Biochemist: The target is a cupin type-2 domain-containing protein: MQQLPTFPTISPDDGVERTVLSEAPELMVVSFRFKTGAEGKLHSHPHVQSTYVASGSFRFYRDGEAYDLQKGDSLVVPGHIEHGCLCLEEGELIDCFTPRRDDFL

The starting nanobody, numbered sequentially, is: QLQLVESGGGLVQAGGSLRLSCTASGSSELMGWFRQGPGKEREFVAYIDTINGKRYYADSVKGRFTISRDNAKNTLYLQMNSLKSEDTAVYYCAAFVPRGSSLGVWGKGTRVTVSS

Co-folded model of the target and the binder:
Amino acid sequence: MQQLPTFPTISPDDGVERTVLSEAPELMVVSFRFKTGAEGKLHSHPHVQSTYVASGSFRFYRDGEAYDLQKGDSLVVPGHIEHGCLCLEEGELIDCFTPRRDDFL
Amino acid sequence: QLQLVESGGGLVQAGGSLRLSCTASGSSELMGWFRQGPGKEREFVAYIDTINGKRYYADSVKGRFTISRDNAKNTLYLQMNSLKSEDTAVYYCAAFVPRGSSLGVWGKGTRVTVSS
């Protein structure tokens, strides 16, 4: 029986947990779980990111614009575009990156 | 620029109540309260969406604390009931503006001490 790789859960900031779910050089899927009130700090990276709200609700900031996202919503963050979020109701974001985030490994 | 000034902190007996105020020099679409206890990191207490009035609370304060806002006075409140010793902290008012390098503007804080 083959087993899939597993990755550790780490806490990059207060109220935030990050777990890599799957990866290859070209693509990575990551889970971010947030407590109510937790912040995904503003930052940018060269990777293109697609963010999917698996649960909860978030005020997501992309390029200085705010979007209220709820379960099932998704958006793309182009490479080098500043983004961040505030968790309004405890939940989970699934982030997909291309290429993979080497700094998460 | 946007400035926030907290007031209303003090010493209160466990089980008591206290109301904090935060006067803002401008407006924001999301405002809130955070706190920092002795030797602890700053933690979320409550948010209010100033457009639709929706309120959000940390689990540790649900049912005991109420965030509210007086739009005419541009003042944010935190009504704290059934206070516990673990509520002892410096309380900070925050307003979230997405422009620039930070999601938040913070006040200097007001100290709350809950004695048993």
């Amino acid at each position: 029986m083959q087993q899939l790789p597993t990755f550790p859960t780490i806490s990059p900031d207060d109220g935030v947990e990050r777990t890599v779910l799957s990866e290859a050089p070209e693509l990575m899927v990551v889970s971010f779980r947030f407590k109510t009130g937790a912040e995904g700090k503003l930052h940018s990276h060269p990777h293109v990111q697609s963010t999917y709200v698996a649960s909860g609700s978030f005020r997501f900031y992309r390029d200085g614009e705010a979007y209220d996202l709820q379960k099932g919503d998704s958006l793309v963050v182009p490479g080098h575009i500043e983004h961040g979020c505030l968790c309004l109701e405890e939940g989970e974001l699934i982030d997909c990156f291309t290429p993979r985030r080497d700094d998460f490994l | 620029q946007l400035q926030l000034v907290e007031s209303g902190g003090g010493l209160v007996q466990a089980g008591g109540s206290l109301r904090l105020s935060c006067t803002a020099s401008g407006s924001s679409e999301l405002m809130g309260w955070f706190r920092q206890g002795p030797g602890k990191e700053r933690e979320f207490v409550a948010y209010i969406d100033t457009i639709n009035g929706k309120r959000y609370y940390a689990d540790s304060v649900k049912g005991r604390f109420t965030i509210s806002r007086d739009n005419a006075k541009n003042t944010l409140y935190l009504q704290m009931n059934s206070l516990k010793s673990e509520d002892t902290a410096v309380y900070y008012c925050a307003a979230f503006v997405p422009r620039g390098s930070s999601l938040g503007v913070w006040g200097k804080g007001t100290r709350v001490t809950v004695s048993s």

All structures and effects on binding here are computed rather than measured.

What happens with F to Y at position 96 of the nanobody, together with L to Y at position 103?

Structural biologist: Predicted affinity falls sharply. In the starting template, F96 rests against target L86, while L103 nestles among target E39, L42, Y61, C85 and L86. The mutant cannot be placed reliably on the target. Crowding is plausible, but neither tyrosine can be blamed individually.

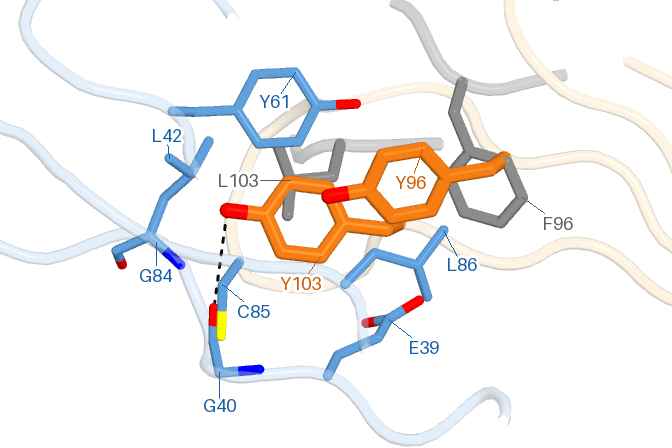
F to Y at position 96 and L to Y at position 103, with old side chains gray, new ones orange and target residues, including E39, L42, Y61 and L86, blue. Here and below, any dashes link polar atoms that lie close in one sampled model; the text goes by what most predictions agree on, which may be fewer bonds.

Biochemist: And F to I at position 96 with P to Q at position 98?

Structural biologist: That pair also lowers predicted affinity greatly. It replaces the rings that meet target L86 and Y61, respectively, and leaves no dependable arrangement to show which loss matters.

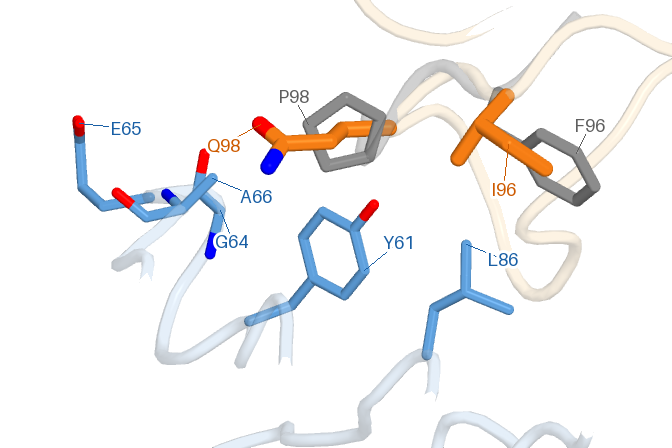
F to I at position 96 and P to Q at position 98, near target Y61 and L86.

Biochemist: What about F to W at position 96 alone?

Structural biologist: Predicted affinity drops steeply. Tryptophan may be too bulky for the space beside target L86, though the mutant's contacts are uncertain.

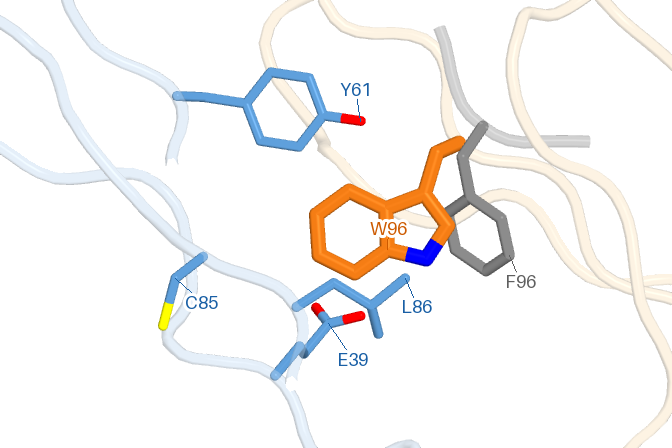
F to W at position 96, with target E39, Y61, C85 and L86.

Biochemist: How does L to I at position 30 fare?

Structural biologist: Predicted affinity falls. L30 makes a hydrophobic contact with target L88. Isoleucine is similarly greasy but branches nearer the backbone, so shape may matter here, although its placement is unresolved.

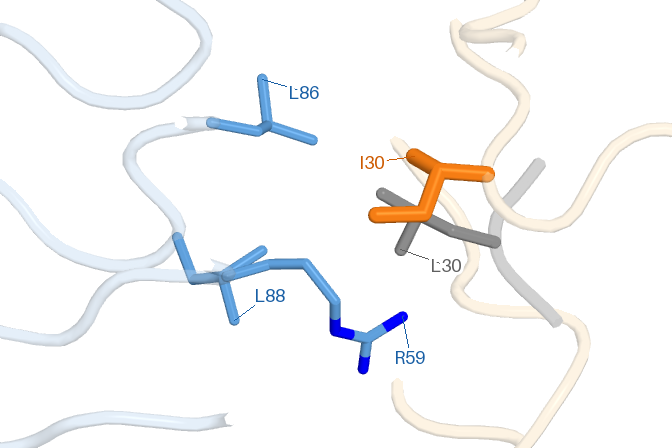
L to I at position 30, with target R59, L86 and L88.

Biochemist: And L to E at position 30?

Structural biologist: There is a large fall in predicted affinity. No trustworthy complex emerges, perhaps because a carboxylate would have to shed water to lie against target L88 as leucine does.

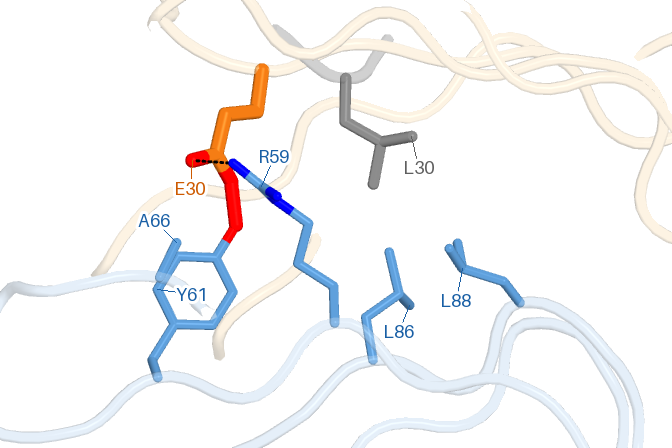
L to E at position 30, with target residues including R59, L86 and L88.

Biochemist: What does G to S at position 100 do?

Structural biologist: It cuts predicted affinity severely. G100 only grazes target L42 and E82, and serine's contacts are unclear, so the interface offers little explanation. The loop may need a backbone shape that glycine adopts more easily.

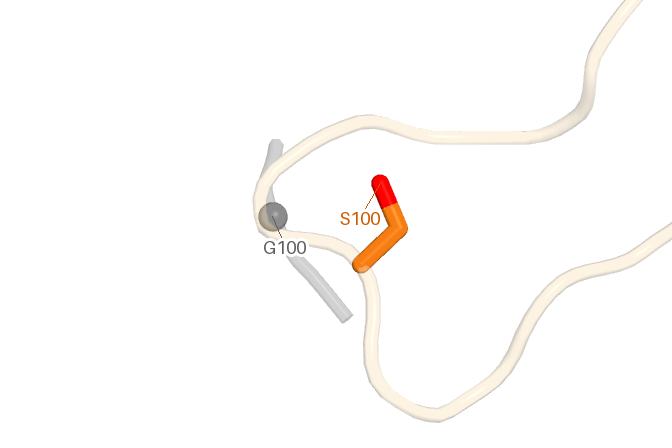
G to S at position 100, with the mutant laid onto the template's pose.

Biochemist: What about F to R at position 96?

Structural biologist: Predicted affinity rises, and this mutant becomes the template. R96 keeps the contact with target L86 and adds a salt bridge to target E39. Arginine offers both a hydrocarbon stem and a positive tip, which apparently outweighs the loss of a hydrogen bond from nanobody Y47 to the backbone of target G37.

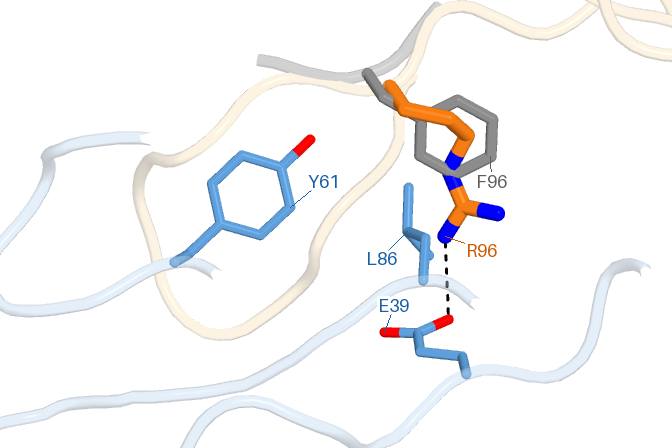
F to R at position 96, with target E39, Y61 and L86.

Biochemist: Then R to K at position 96?

Structural biologist: Predicted affinity falls far below the new template's. Lysine retains the charge, but neither the bridge to target E39 nor the contact with target L86 can be established. Arginine's longer reach and broad, flat tip may be what suit this spot.

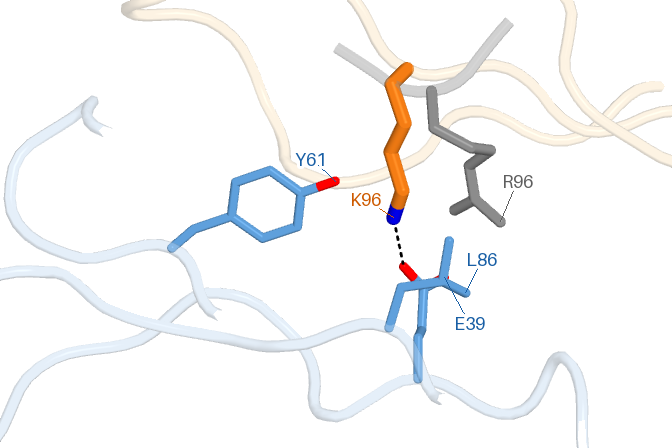
R to K at position 96, with target E39, Y61 and L86.

Biochemist: How does G to S at position 100 behave in this template?

Structural biologist: Again predicted affinity plunges. Glycine's marginal contacts with target L42 and E82 give way to an uncertain complex. The same result in two backgrounds fits a need for glycine in the loop itself.

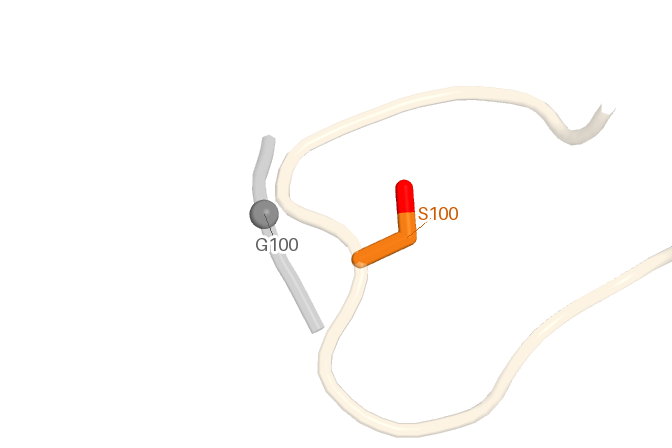
G to S at position 100, with no target residue near enough to draw.

Biochemist: And Y to F at position 56 with S to N at position 102?

Structural biologist: Together they bring predicted affinity down a long way. Y56 lies against target L88 and E89, while S102 just brushes target L42. With the mutant's position in doubt, I cannot separate the lost tyrosine hydroxyl from the larger loop residue.

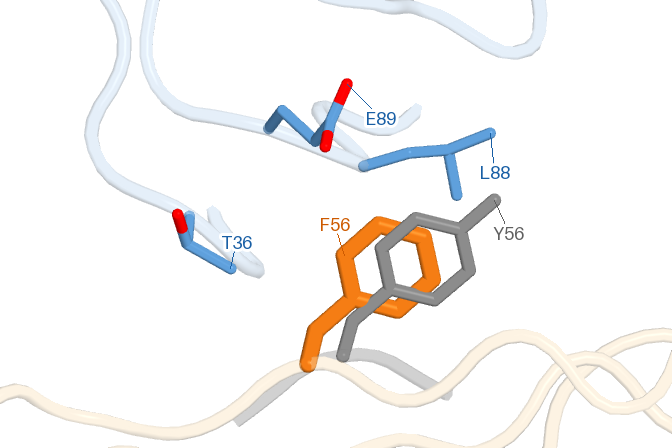
Y to F at position 56, with target T36, L88 and E89.

Biochemist: What comes of S to N at position 101?

Structural biologist: A rise in predicted affinity, so N101 joins R96 in the template. Both serine and asparagine only skim target L42, and the contacts do not explain the gain.

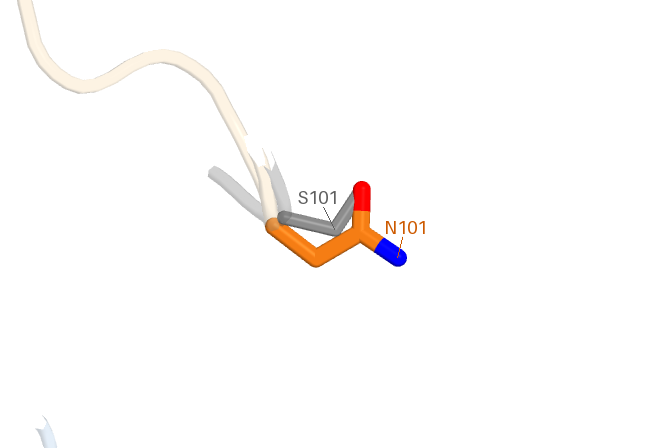
S to N at position 101, with no target residue near enough to draw.

Biochemist: What about D to W at position 49 with R to M at position 96?

Structural biologist: Predicted affinity falls heavily. The mutations remove the charges behind two salt bridges, D49 to target R59 and R96 to target E39, and no clear binding mode remains. Any relief of repulsion between D49 and target D68 seems insufficient, though each mutation's share is unknown.

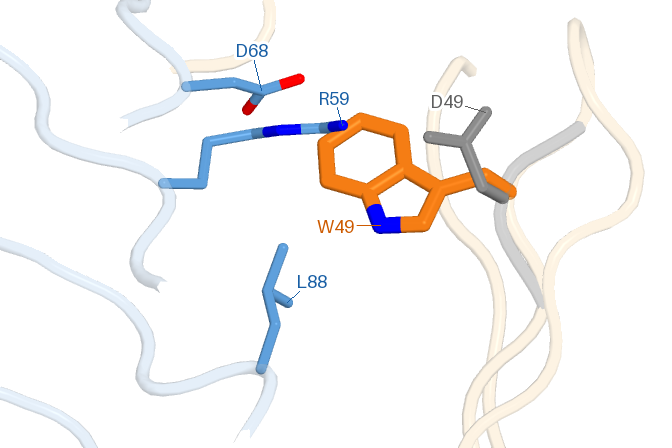
D to W at position 49, laid onto the template's pose, with target R59, D68 and L88.

Biochemist: And L to P at position 30?

Structural biologist: The mutant has much lower predicted affinity and no settled orientation. Proline restricts the backbone and probably cannot reproduce leucine's fit against target L88.

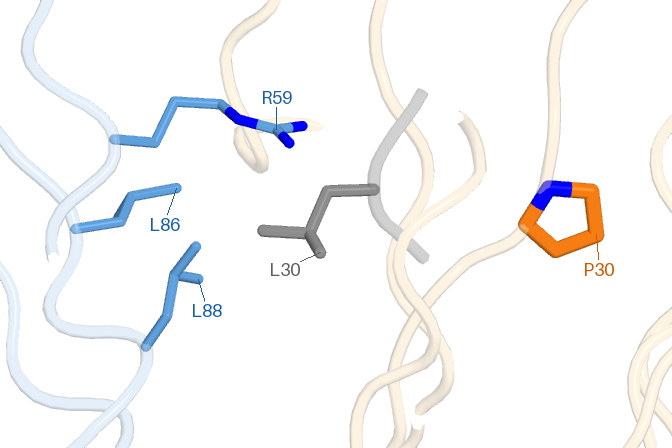
L to P at position 30, laid onto the template's pose, with target R59, L86 and L88.

Biochemist: How about Y to W at position 47?

Structural biologist: Predicted affinity drops sharply. Y47 still leans on target L88 in this template. The larger indole may not fit there, but its contacts cannot be assigned.

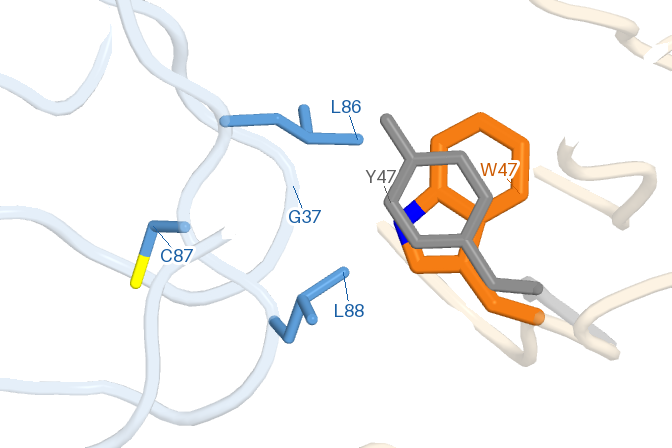
Y to W at position 47, with target G37, L86, C87 and L88.

Biochemist: What does N to L at position 101 give?

Structural biologist: A steep fall in predicted affinity. Where asparagine hardly reaches target L42, leucine settles against target L42, Y61 and G84. Those contacts do not account for the loss, but they show that added hydrophobic contact need not improve a design.

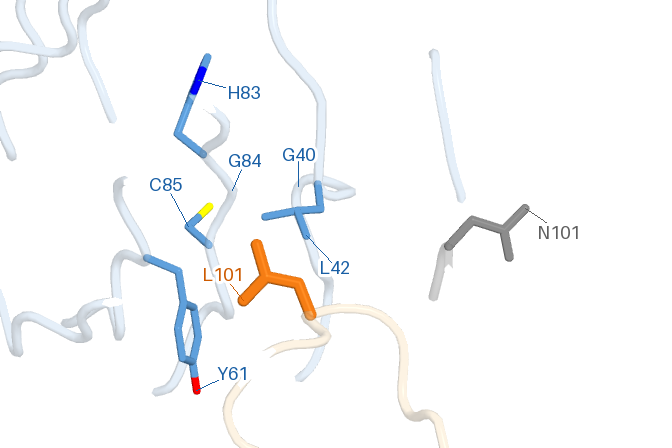
N to L at position 101, with the template laid onto the mutant's pose, near target L42, Y61 and G84.

Biochemist: And R to V at position 96?

Structural biologist: Predicted affinity is greatly reduced, and the bound arrangement becomes unreliable. Short, uncharged valine cannot form the salt bridge to target E39 and may also fit less well against target L86.

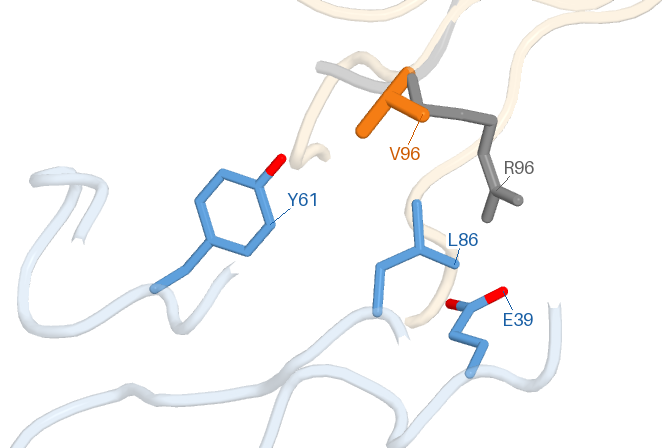
R to V at position 96, with target E39, Y61 and L86.

Biochemist: What about E to D at position 29 with R to T at position 55?

Structural biologist: Predicted affinity rises, and both mutations enter the template. Either acid at position 29 makes only glancing contact with target R59, and neither residue at position 55 touches the target consistently. The contacts leave the gain unexplained, and neither mutation can take sole credit.

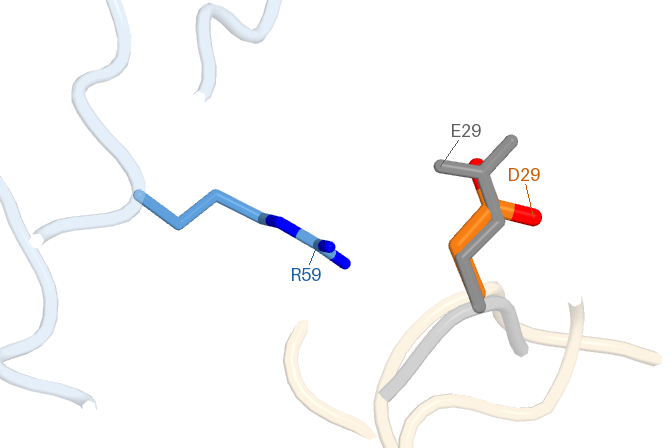
E to D at position 29, with target R59.

Biochemist: Which design ranks highest overall?

Structural biologist: That mutant, which differs from the start in carrying D29, T55, R96 and N101, and has far higher predicted affinity. Its sequence is: QLQLVESGGGLVQAGGSLRLSCTASGSSDLMGWFRQGPGKEREFVAYIDTINGKTYYADSVKGRFTISRDNAKNTLYLQMNSLKSEDTAVYYCAARVPRGNSLGVWGKGTRVTVSS

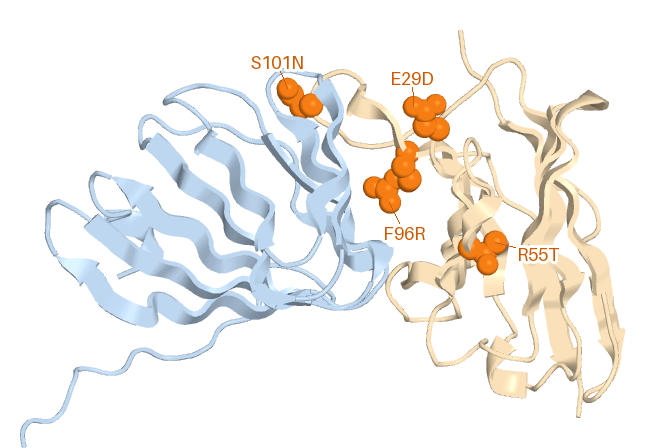
The whole final complex, with the target pale blue, the nanobody pale orange and side chains that differ from the start as orange spheres.

Biochemist: So what does this target want from a binder?

Structural biologist: The predictions favor closely fitted hydrophobic and aromatic side chains, supported by complementary charges. In the confidently modelled final interface, nanobody L30, Y47 and Y56 gather around target L88, with Y56 also meeting target E89. F44 covers target T36 and G37, P98 meets target Y61, and L103 sits among target E39, L42, Y61, C85 and L86. Aspartate at position 49 pairs with target R59. Arginine, the best residue tried at position 96, reaches both target E39 and L86. Like charges remain close, nanobody E41 to target D14 and nanobody D49 to target D68, but no mutant isolates their cost.

Away from the main contacts, the predictions favor glycine at position 100, asparagine at position 101, and D29 with T55 as a pair. They argue against tryptophan at positions 47 and 96, a negative charge or proline at position 30, valine at position 96 and leucine at position 101. Even isoleucine for L30 or lysine for R96 lowers predicted affinity, suggesting that a side chain here needs a matching shape as well as suitable chemistry.